Q: The target is the Activator of Hsp90 ATPase AHSA1-like N-terminal domain-containing protein from Cyberlindnera jadinii: MVVHNPNNWHWVDKNCLPWAKEYFATQLPKLELSNNQFKITNVNVTGDCDVSNRKGKVICIYDMILEITLQSEETTGTLKVKEFIHDEQEYEYEYSNFGSTKALVQSQIVPEIQKILWQFQDDLVKSQEEDLQLKNVAHE

The starting design is a 72-residue minibinder: SLELKKGARKKAKEMGRIRAEESLREIARERGFSGREAEEFVRREMKRYTKYYFYIEKKLYDRELERYLRAQ

Predicted structure:
Amino acid sequence: MVVHNPNNWHWVDKNCLPWAKEYFATQLPKLELSNNQFKITNVNVTGDCDVSNRKGKVICIYDMILEITLQSEETTGTLKVKEFIHDEQEYEYEYSNFGSTKALVQSQIVPEIQKILWQFQDDLVKSQEEDLQLKNVAHE
Amino acid sequence: SLELKKGARKKAKEMGRIRAEESLREIARERGFSGREAEEFVRREMKRYTKYYFYIEKKLYDRELERYLRAQ
Repeated sequence: MVVHNPNNWHWVDKNCLPWAKEYFATQLPKLELSNNQFKITNVNVTGDCDVSNRKGKVICIYDMILEITLQSEETTGTLKVKEFIHDEQEYEYEYSNFGSTKALVQSQIVPEIQKILWQFQDDLVKSQEEDLQLKNVAHE
Repeated sequence: SLELKKGARKKAKEMGRIRAEESLREIARERGFSGREAEEFVRREMKRYTKYYFYIEKKLYDRELERYLRAQ
């Protein structure tokens, strides 16, 4: 009898793009940006975000594009993170439709957004490790 | 620097895709797939394997870059 072993792939993958979308939609609007001059009104996340359970350890593999809509009384612009990739600390930002406010966004707003980007990887891993613990039958 | 890390990332993506296809072709051969069946299998699995091998290759290229920068 030929036994088909699905473990030939040697890992279990979970698509966490929905989790990432919810994370940024929740965390980014909480930021108090430049004395509330700007407000995040939309976050569009595309690309791939996955976690894998490798011998009880959660690893993440993501490569996403974030499009963040920032609105003030005077302007509405888009901040794009072109390559939001795991195990990186430096990101390239593209600025669209900010006009004269671009310098303020770059100096005052992007650093606050970057703090959330820096937290994402650990938060994802912790969340998925906690999810595994809750599903562990041994806890019951 | 960011430019060096972007270069290493590009290399890791390129090698990740190459390793993914090599692995899937080997698996297809081991499973007895040939012709259209092998091509269908590789096509179906290619995205997932490319993601995994990018993770592996990125770690290798990041480590190599780090060693290079420390030697400067």

How does it sit?

A: The structures and outcomes here are all computed predictions, not measurements. Two binder helices meet a largely acidic surface. On helix 1, K5 forms a salt bridge with target E88, K6 with E92, R9 with E83 and E88, and K13 with D63 and E83.

On helix 2, K47 and K51 pair with target strand residue D48, while R48 and Y52 rest on W11. F54 lies against target I85, and Y55 against I59, I61 and H86. K58 reaches the target loop from I85 to E88, whose last residue is also near the like-charged binder D62.

Q: Assume the first trial introduces Y52->E. Is binding predicted to drop?

A: Yes, it is predicted to drop. The tyrosine lies against target W11 and R54, hydrogen bonding to the latter. Glutamate rests on W9 instead and brings its negative charge near target D13. Lost ring packing and repulsion could both contribute. The start remains the baseline, the best design so far.

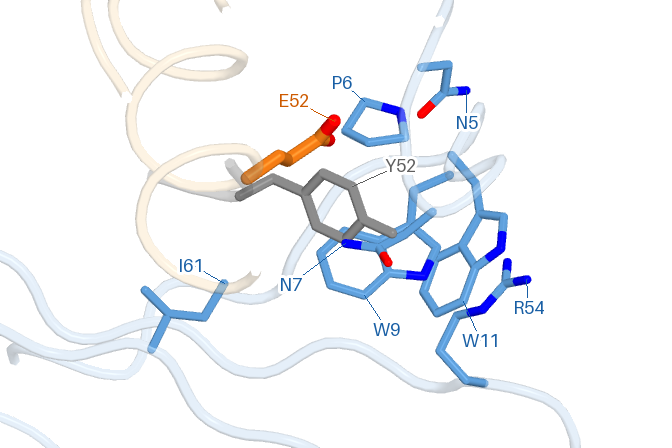
Y52->E near target W9, W11 and R54, with the old side chain gray, the new one orange and target residues blue. Here and below, any dashes link polar atoms that lie close in one sampled model; the description keeps to bonds found in a majority of the models.

Q: Would R9->E + R31->G + F41->W bind any differently from the baseline?

A: Yes, far more weakly by prediction, with no reliable placement on the target. Binder R31 and F41 have no steady contacts, but R9 lies on target I85 and pairs with E83 and E88. Putting an acid among those acids is a plausible cause, though the other mutations could disturb the fold.

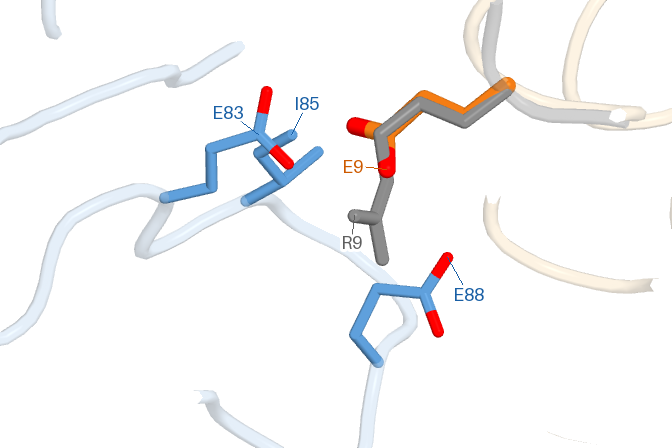
R9->E, overlaid on the earlier pose, with target E83, I85 and E88.

Q: Tighter or looser binding after F54->Y?

A: Looser, in the model. Phenylalanine sits against target I85, whereas tyrosine only grazes I61, I85 and H86. The binder shifts, and its Y52 loses the hydrogen bond to target R54. The added hydroxyl seems to fit poorly in this greasy spot.

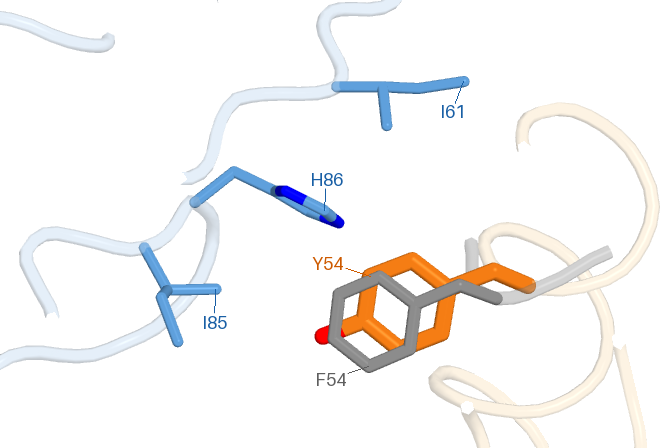
F54->Y beside target I61, I85 and H86.

Q: Does binding survive K5->W + I27->F + Y55->I intact?

A: No, it is predicted to weaken greatly, and the pose becomes uncertain. The trial removes the charge pairing binder K5 with target E88, and the ring covering target I59, I61 and H86. Binder I27 has no steady contact. No single mutation can be blamed.

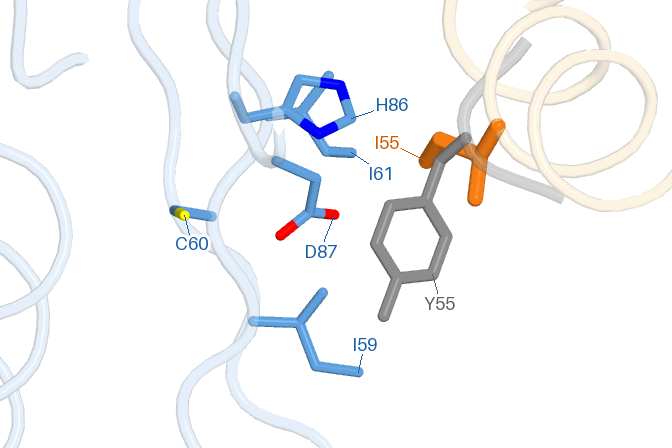
Y55->I with target I59, I61 and H86.

Q: Suppose K13->V + E45->L + K58->N goes in. Is binding predicted to fall?

A: Yes, sharply, with no dependable pose. Binder E45 makes no steady contact, but K13 pairs with target D63 and E83, while K58 pairs with E88 and hydrogen bonds to the backbone of H86 and D87. Shorter, neutral replacements probably cannot do either job.

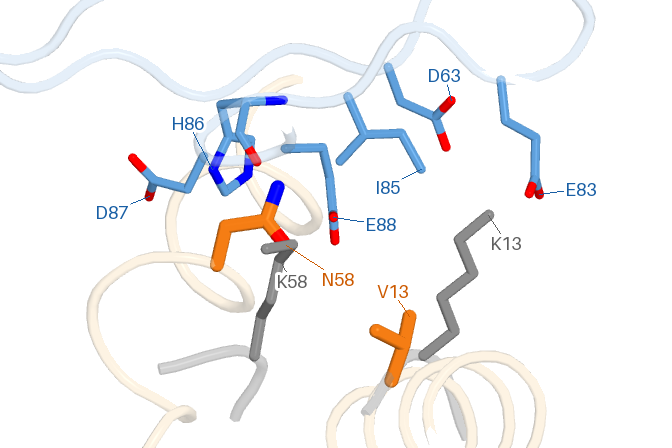
K58->N and K13->V, overlaid on the earlier pose, with target D63, E83 and I85 to E88.

Q: Would F41->E + R48->V + K58->H change binding?

A: Yes, it is predicted to be much weaker, and no convincing complex emerges. Binder R48 ordinarily rests on target W11 and pairs with D13, while F41 has no steady partner. Histidine lacks the reach and dependable charge that K58 offers the target loop, but its share of the loss is unknown.

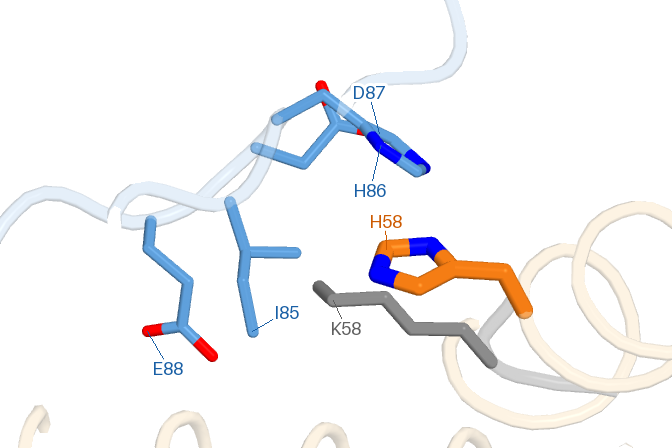
K58->H beside target I85, H86, D87 and E88.

Q: Is binding tighter or looser with E45->D?

A: Neither, really, by prediction. Neither acid makes steady contact with the target from this helix 2 position, so shortening it seems to matter little. The baseline stays.

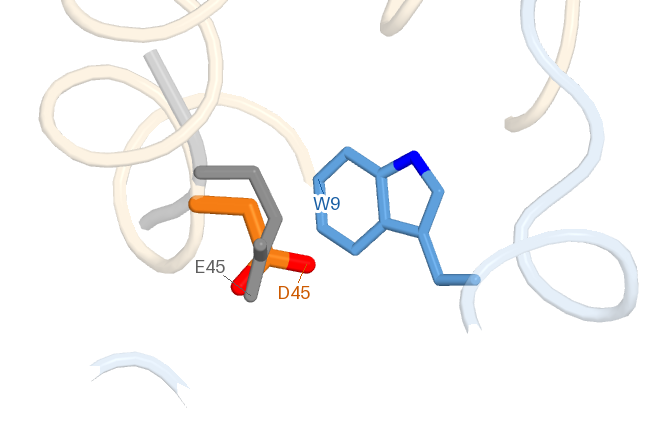
E45->D with target W9.

Q: Does binding hold up under G35->E + T50->A + K51->L?

A: No, it is predicted to weaken. Binder positions 35 and 50 have no steady contacts before or after. Leucine at 51 lies against target D48 and I61 but gives up lysine's salt bridges to D48 and D50, the likeliest cost. Binder Y52 also loses its bond to target R54.

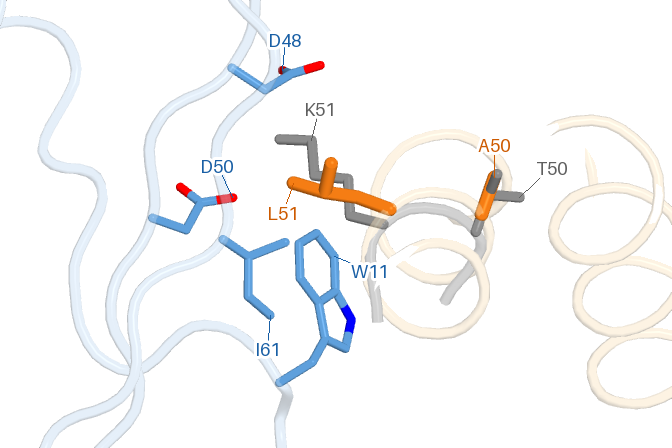
K51->L and T50->A with target W11, D48, D50 and I61.

Q: Assume K5->R is introduced. Is binding predicted to drop?

A: No, it is predicted to rise, and this becomes the baseline. Arginine keeps the salt bridge to target E88, and nearby binder L2 gains a backbone hydrogen bond to target E90. Arginine's broader charged tip may seat the start of helix 1 better. The gain comes even though binder Y52 loses its bond to target R54.

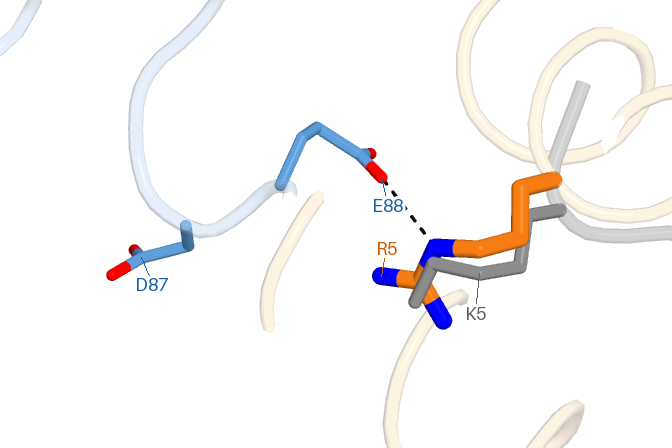
K5->R beside target D87 and E88.

Q: Would R5->L + K6->R + K13->V bind differently from this baseline?

A: Yes, far more weakly in the prediction, without a trustworthy pose. Position 6, opposite target E92, keeps its charge, but the binder loses the charges facing E88 and the D63 and E83 pair. Helix 1 probably needs some of that attraction.

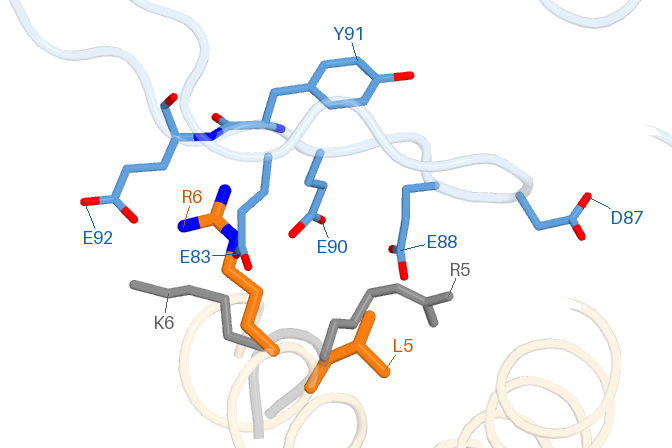
K6->R and R5->L, overlaid on the earlier pose, with target E88, E90 and E92.

Q: Tighter or looser after Y52->E, now with R5 in place?

A: Looser, by prediction. Here tyrosine lies against target W9 and W11. Glutamate keeps contact with W11 and forms a salt bridge with target R54, while binder F54 gains contact with H86. Since glutamate loses in both settings, the aromatic ring appears to be worth more than a charge pair.

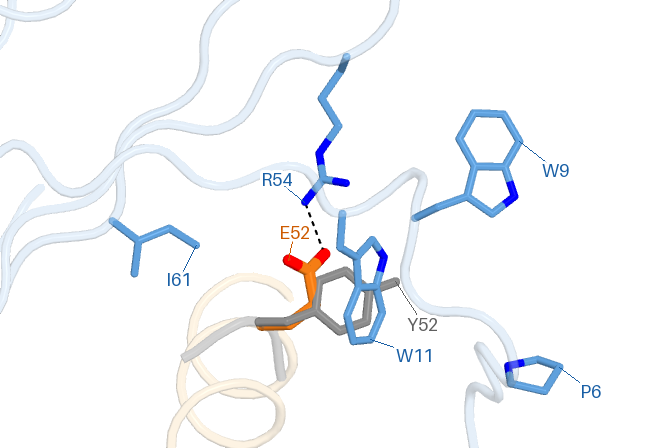
Y52->E with target W9, W11 and R54.

Q: Does binding come through E22->Q intact?

A: Yes, intact in the model. Neither side chain steadily touches the target from this helix 1 position, so the charge seems dispensable. The baseline is unchanged.

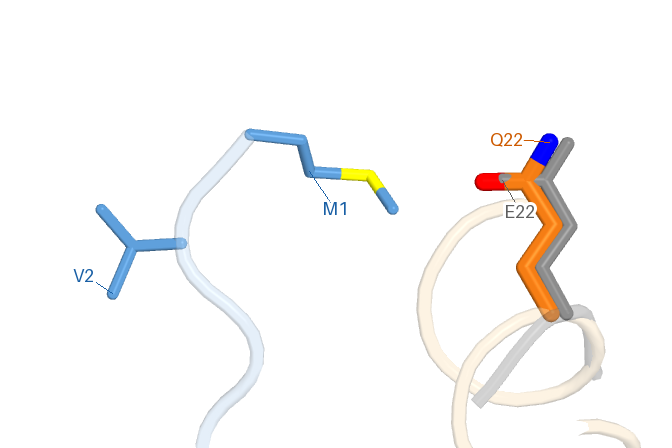
E22->Q with target M1 and V2.

Q: Suppose R9->E + R31->A + Y49->Q is introduced. Is binding expected to drop?

A: Yes, a large drop is expected, with no reliable pose. Binder R31 only brushes target N7, and Y49 brushes P6 and N7. The charge reversal opposite target E83 and E88 is again a suspect, although it is never tested alone.

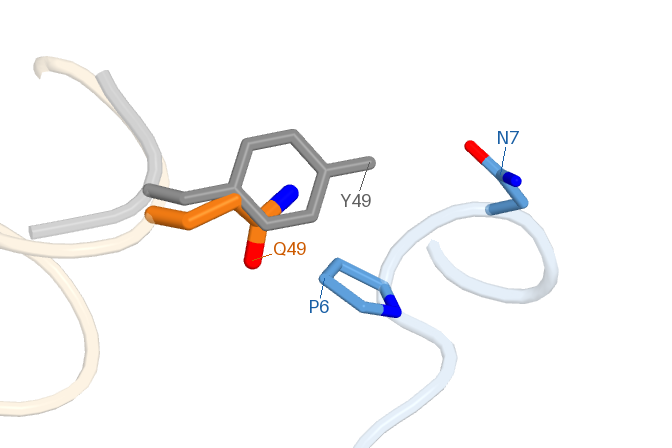
Y49->Q, overlaid on the earlier pose, with target P6 and N7.

Q: Would K13->I + K47->Q + R48->L make any difference to binding?

A: Yes, the computed binding is far weaker and the placement uncertain. Binder R48 hardly reaches target D13 in this baseline, so the more likely costs are the salt bridges from K13 to target D63 and E83, and from K47 to target D48.

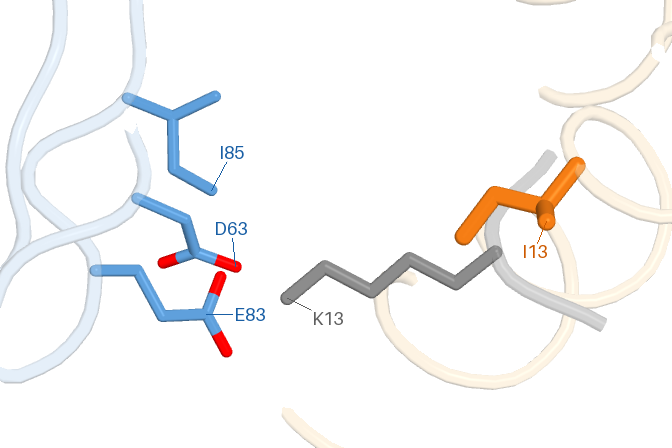
K13->I with target D63, E83 and I85.

Q: Tighter or looser with S23->T?

A: Neither, in the model. Serine on helix 1 skims target V2 and P6, and threonine skims only P6. Binder L2 loses its backbone bond to target E90, so that bond alone may not explain the earlier gain. The baseline stays.

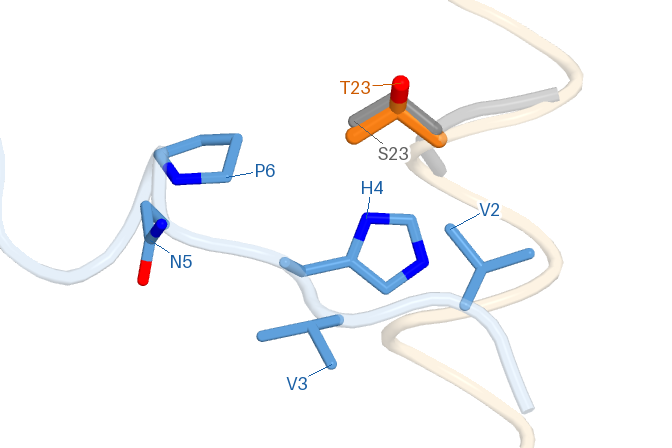
S23->T with target V2 to P6.

Q: Does binding survive R9->N + F33->Y + L60->K intact?

A: Yes, and it is predicted to improve, so all three mutations join the baseline. Asparagine gives up arginine's salt bridges to target E83 and E88, but stays against I85 and hydrogen bonds to E88. Binder positions 33 and 60 have no steady contacts either way.

Elsewhere, binder R5 settles against target E88, and F54 against H86. However, binder K13 loses target E83, K58 loses its bonds to the loop backbone, and D62 nears the like-charged target D87. Closer packing may outweigh these costs, but no one mutation can take the credit.

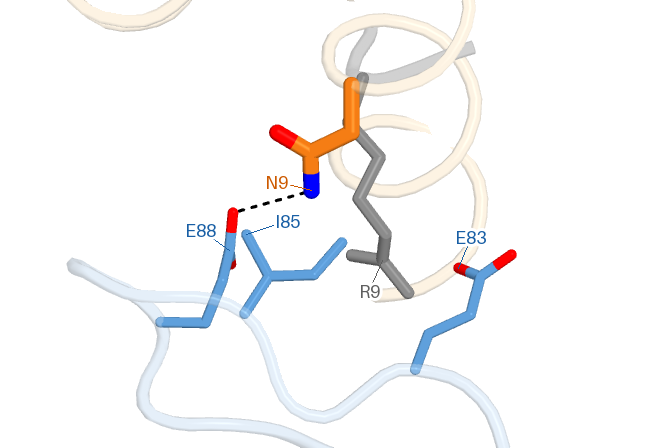
R9->N beside target E83, I85 and E88.

Q: Assume K58->L is introduced. Is binding predicted to drop?

A: Yes, steeply. Lysine lies along target I85, H86 and D87 and pairs with E88, while leucine merely grazes I61 and H86. The binder shifts, its L2 leaving target E90 and E92 and its R5 losing a bond to the D87 backbone. New links from binder N9 to target H86, and from K10 and K13 to E83, do not compensate. The long, charged lysine appears to be an anchor.

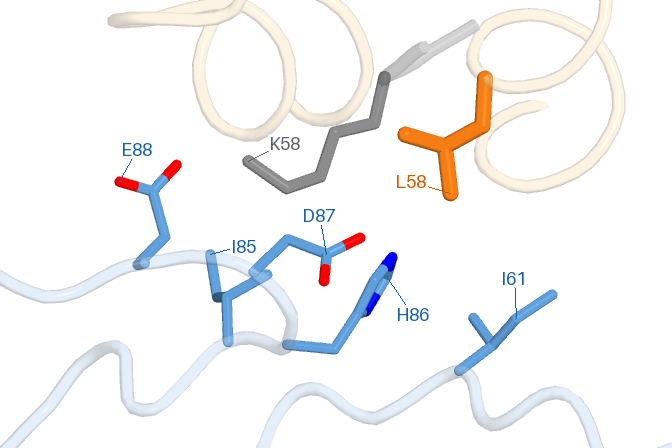
K58->L with target I61 and I85 to E88.

Q: Would Y53->S bind any differently from the baseline?

A: Yes, far more weakly by prediction, with no credible pose. Binder Y53 has no steady target contact, so the interface does not explain this. Its ring may support the binder's own fold.

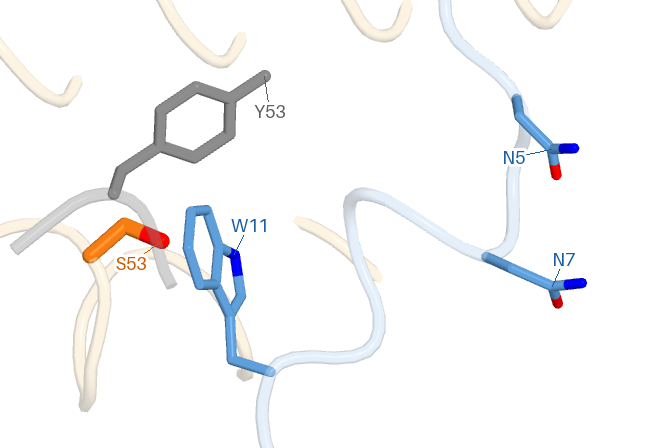
Y53->S with target N5, N7 and W11.

Q: Tighter or looser after R48->D?

A: Neither, according to the prediction. Arginine lightly touches target N8, W11 and D13, and aspartate lightly touches H10, W11 and V12. Binder K51 gains contact with target V12. Position 48 seems peripheral enough here to tolerate a charge reversal, and the baseline stays.

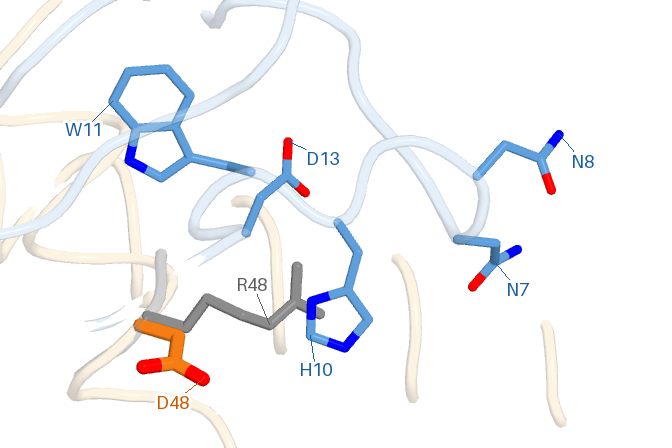
R48->D with target N8, H10, W11 and D13.

Q: Which design is best overall?

A: The one carrying K5->R + R9->N + F33->Y + L60->K. It is predicted to bind far better than the start, with a confidently modelled interface: SLELRKGANKKAKEMGRIRAEESLREIARERGYSGREAEEFVRREMKRYTKYYFYIEKKKYDRELERYLRAQ

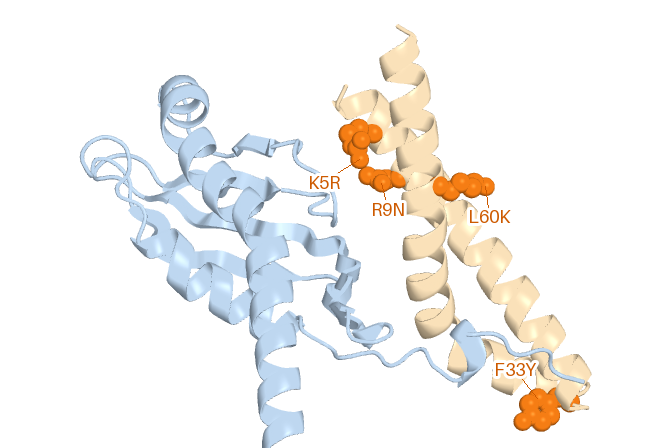
The final complex, target pale blue and binder pale orange, with side chains that differ from the start as orange spheres.

Q: What does this target want from a binder?

A: The predictions favor positive side chains facing its acids. The clearest cases are lysine at binder position 58 and arginine at 5, both meeting target E88. The best design also keeps K6 opposite target E92, K13 opposite D63, and K47 and K51 at D48 and D50, though these are only changed in combination. Position 9 need not be charged, since asparagine serves there.

They also favor aromatic rings on helix 2: Y52 on target W11, and F54 on I61, I85 and H86. Y55 covers target I59 and I61, but is not tested alone. Binder Y53 is worth keeping despite having no steady contact.

The predictions argue against glutamate at binder position 52, tyrosine at 54, serine at 53 and leucine at 58. Less directly, they discourage an acid at 9 or stripping several positive charges at once. Positions 22, 23, 45 and 48 tolerate the single mutations tried, with no predicted gain.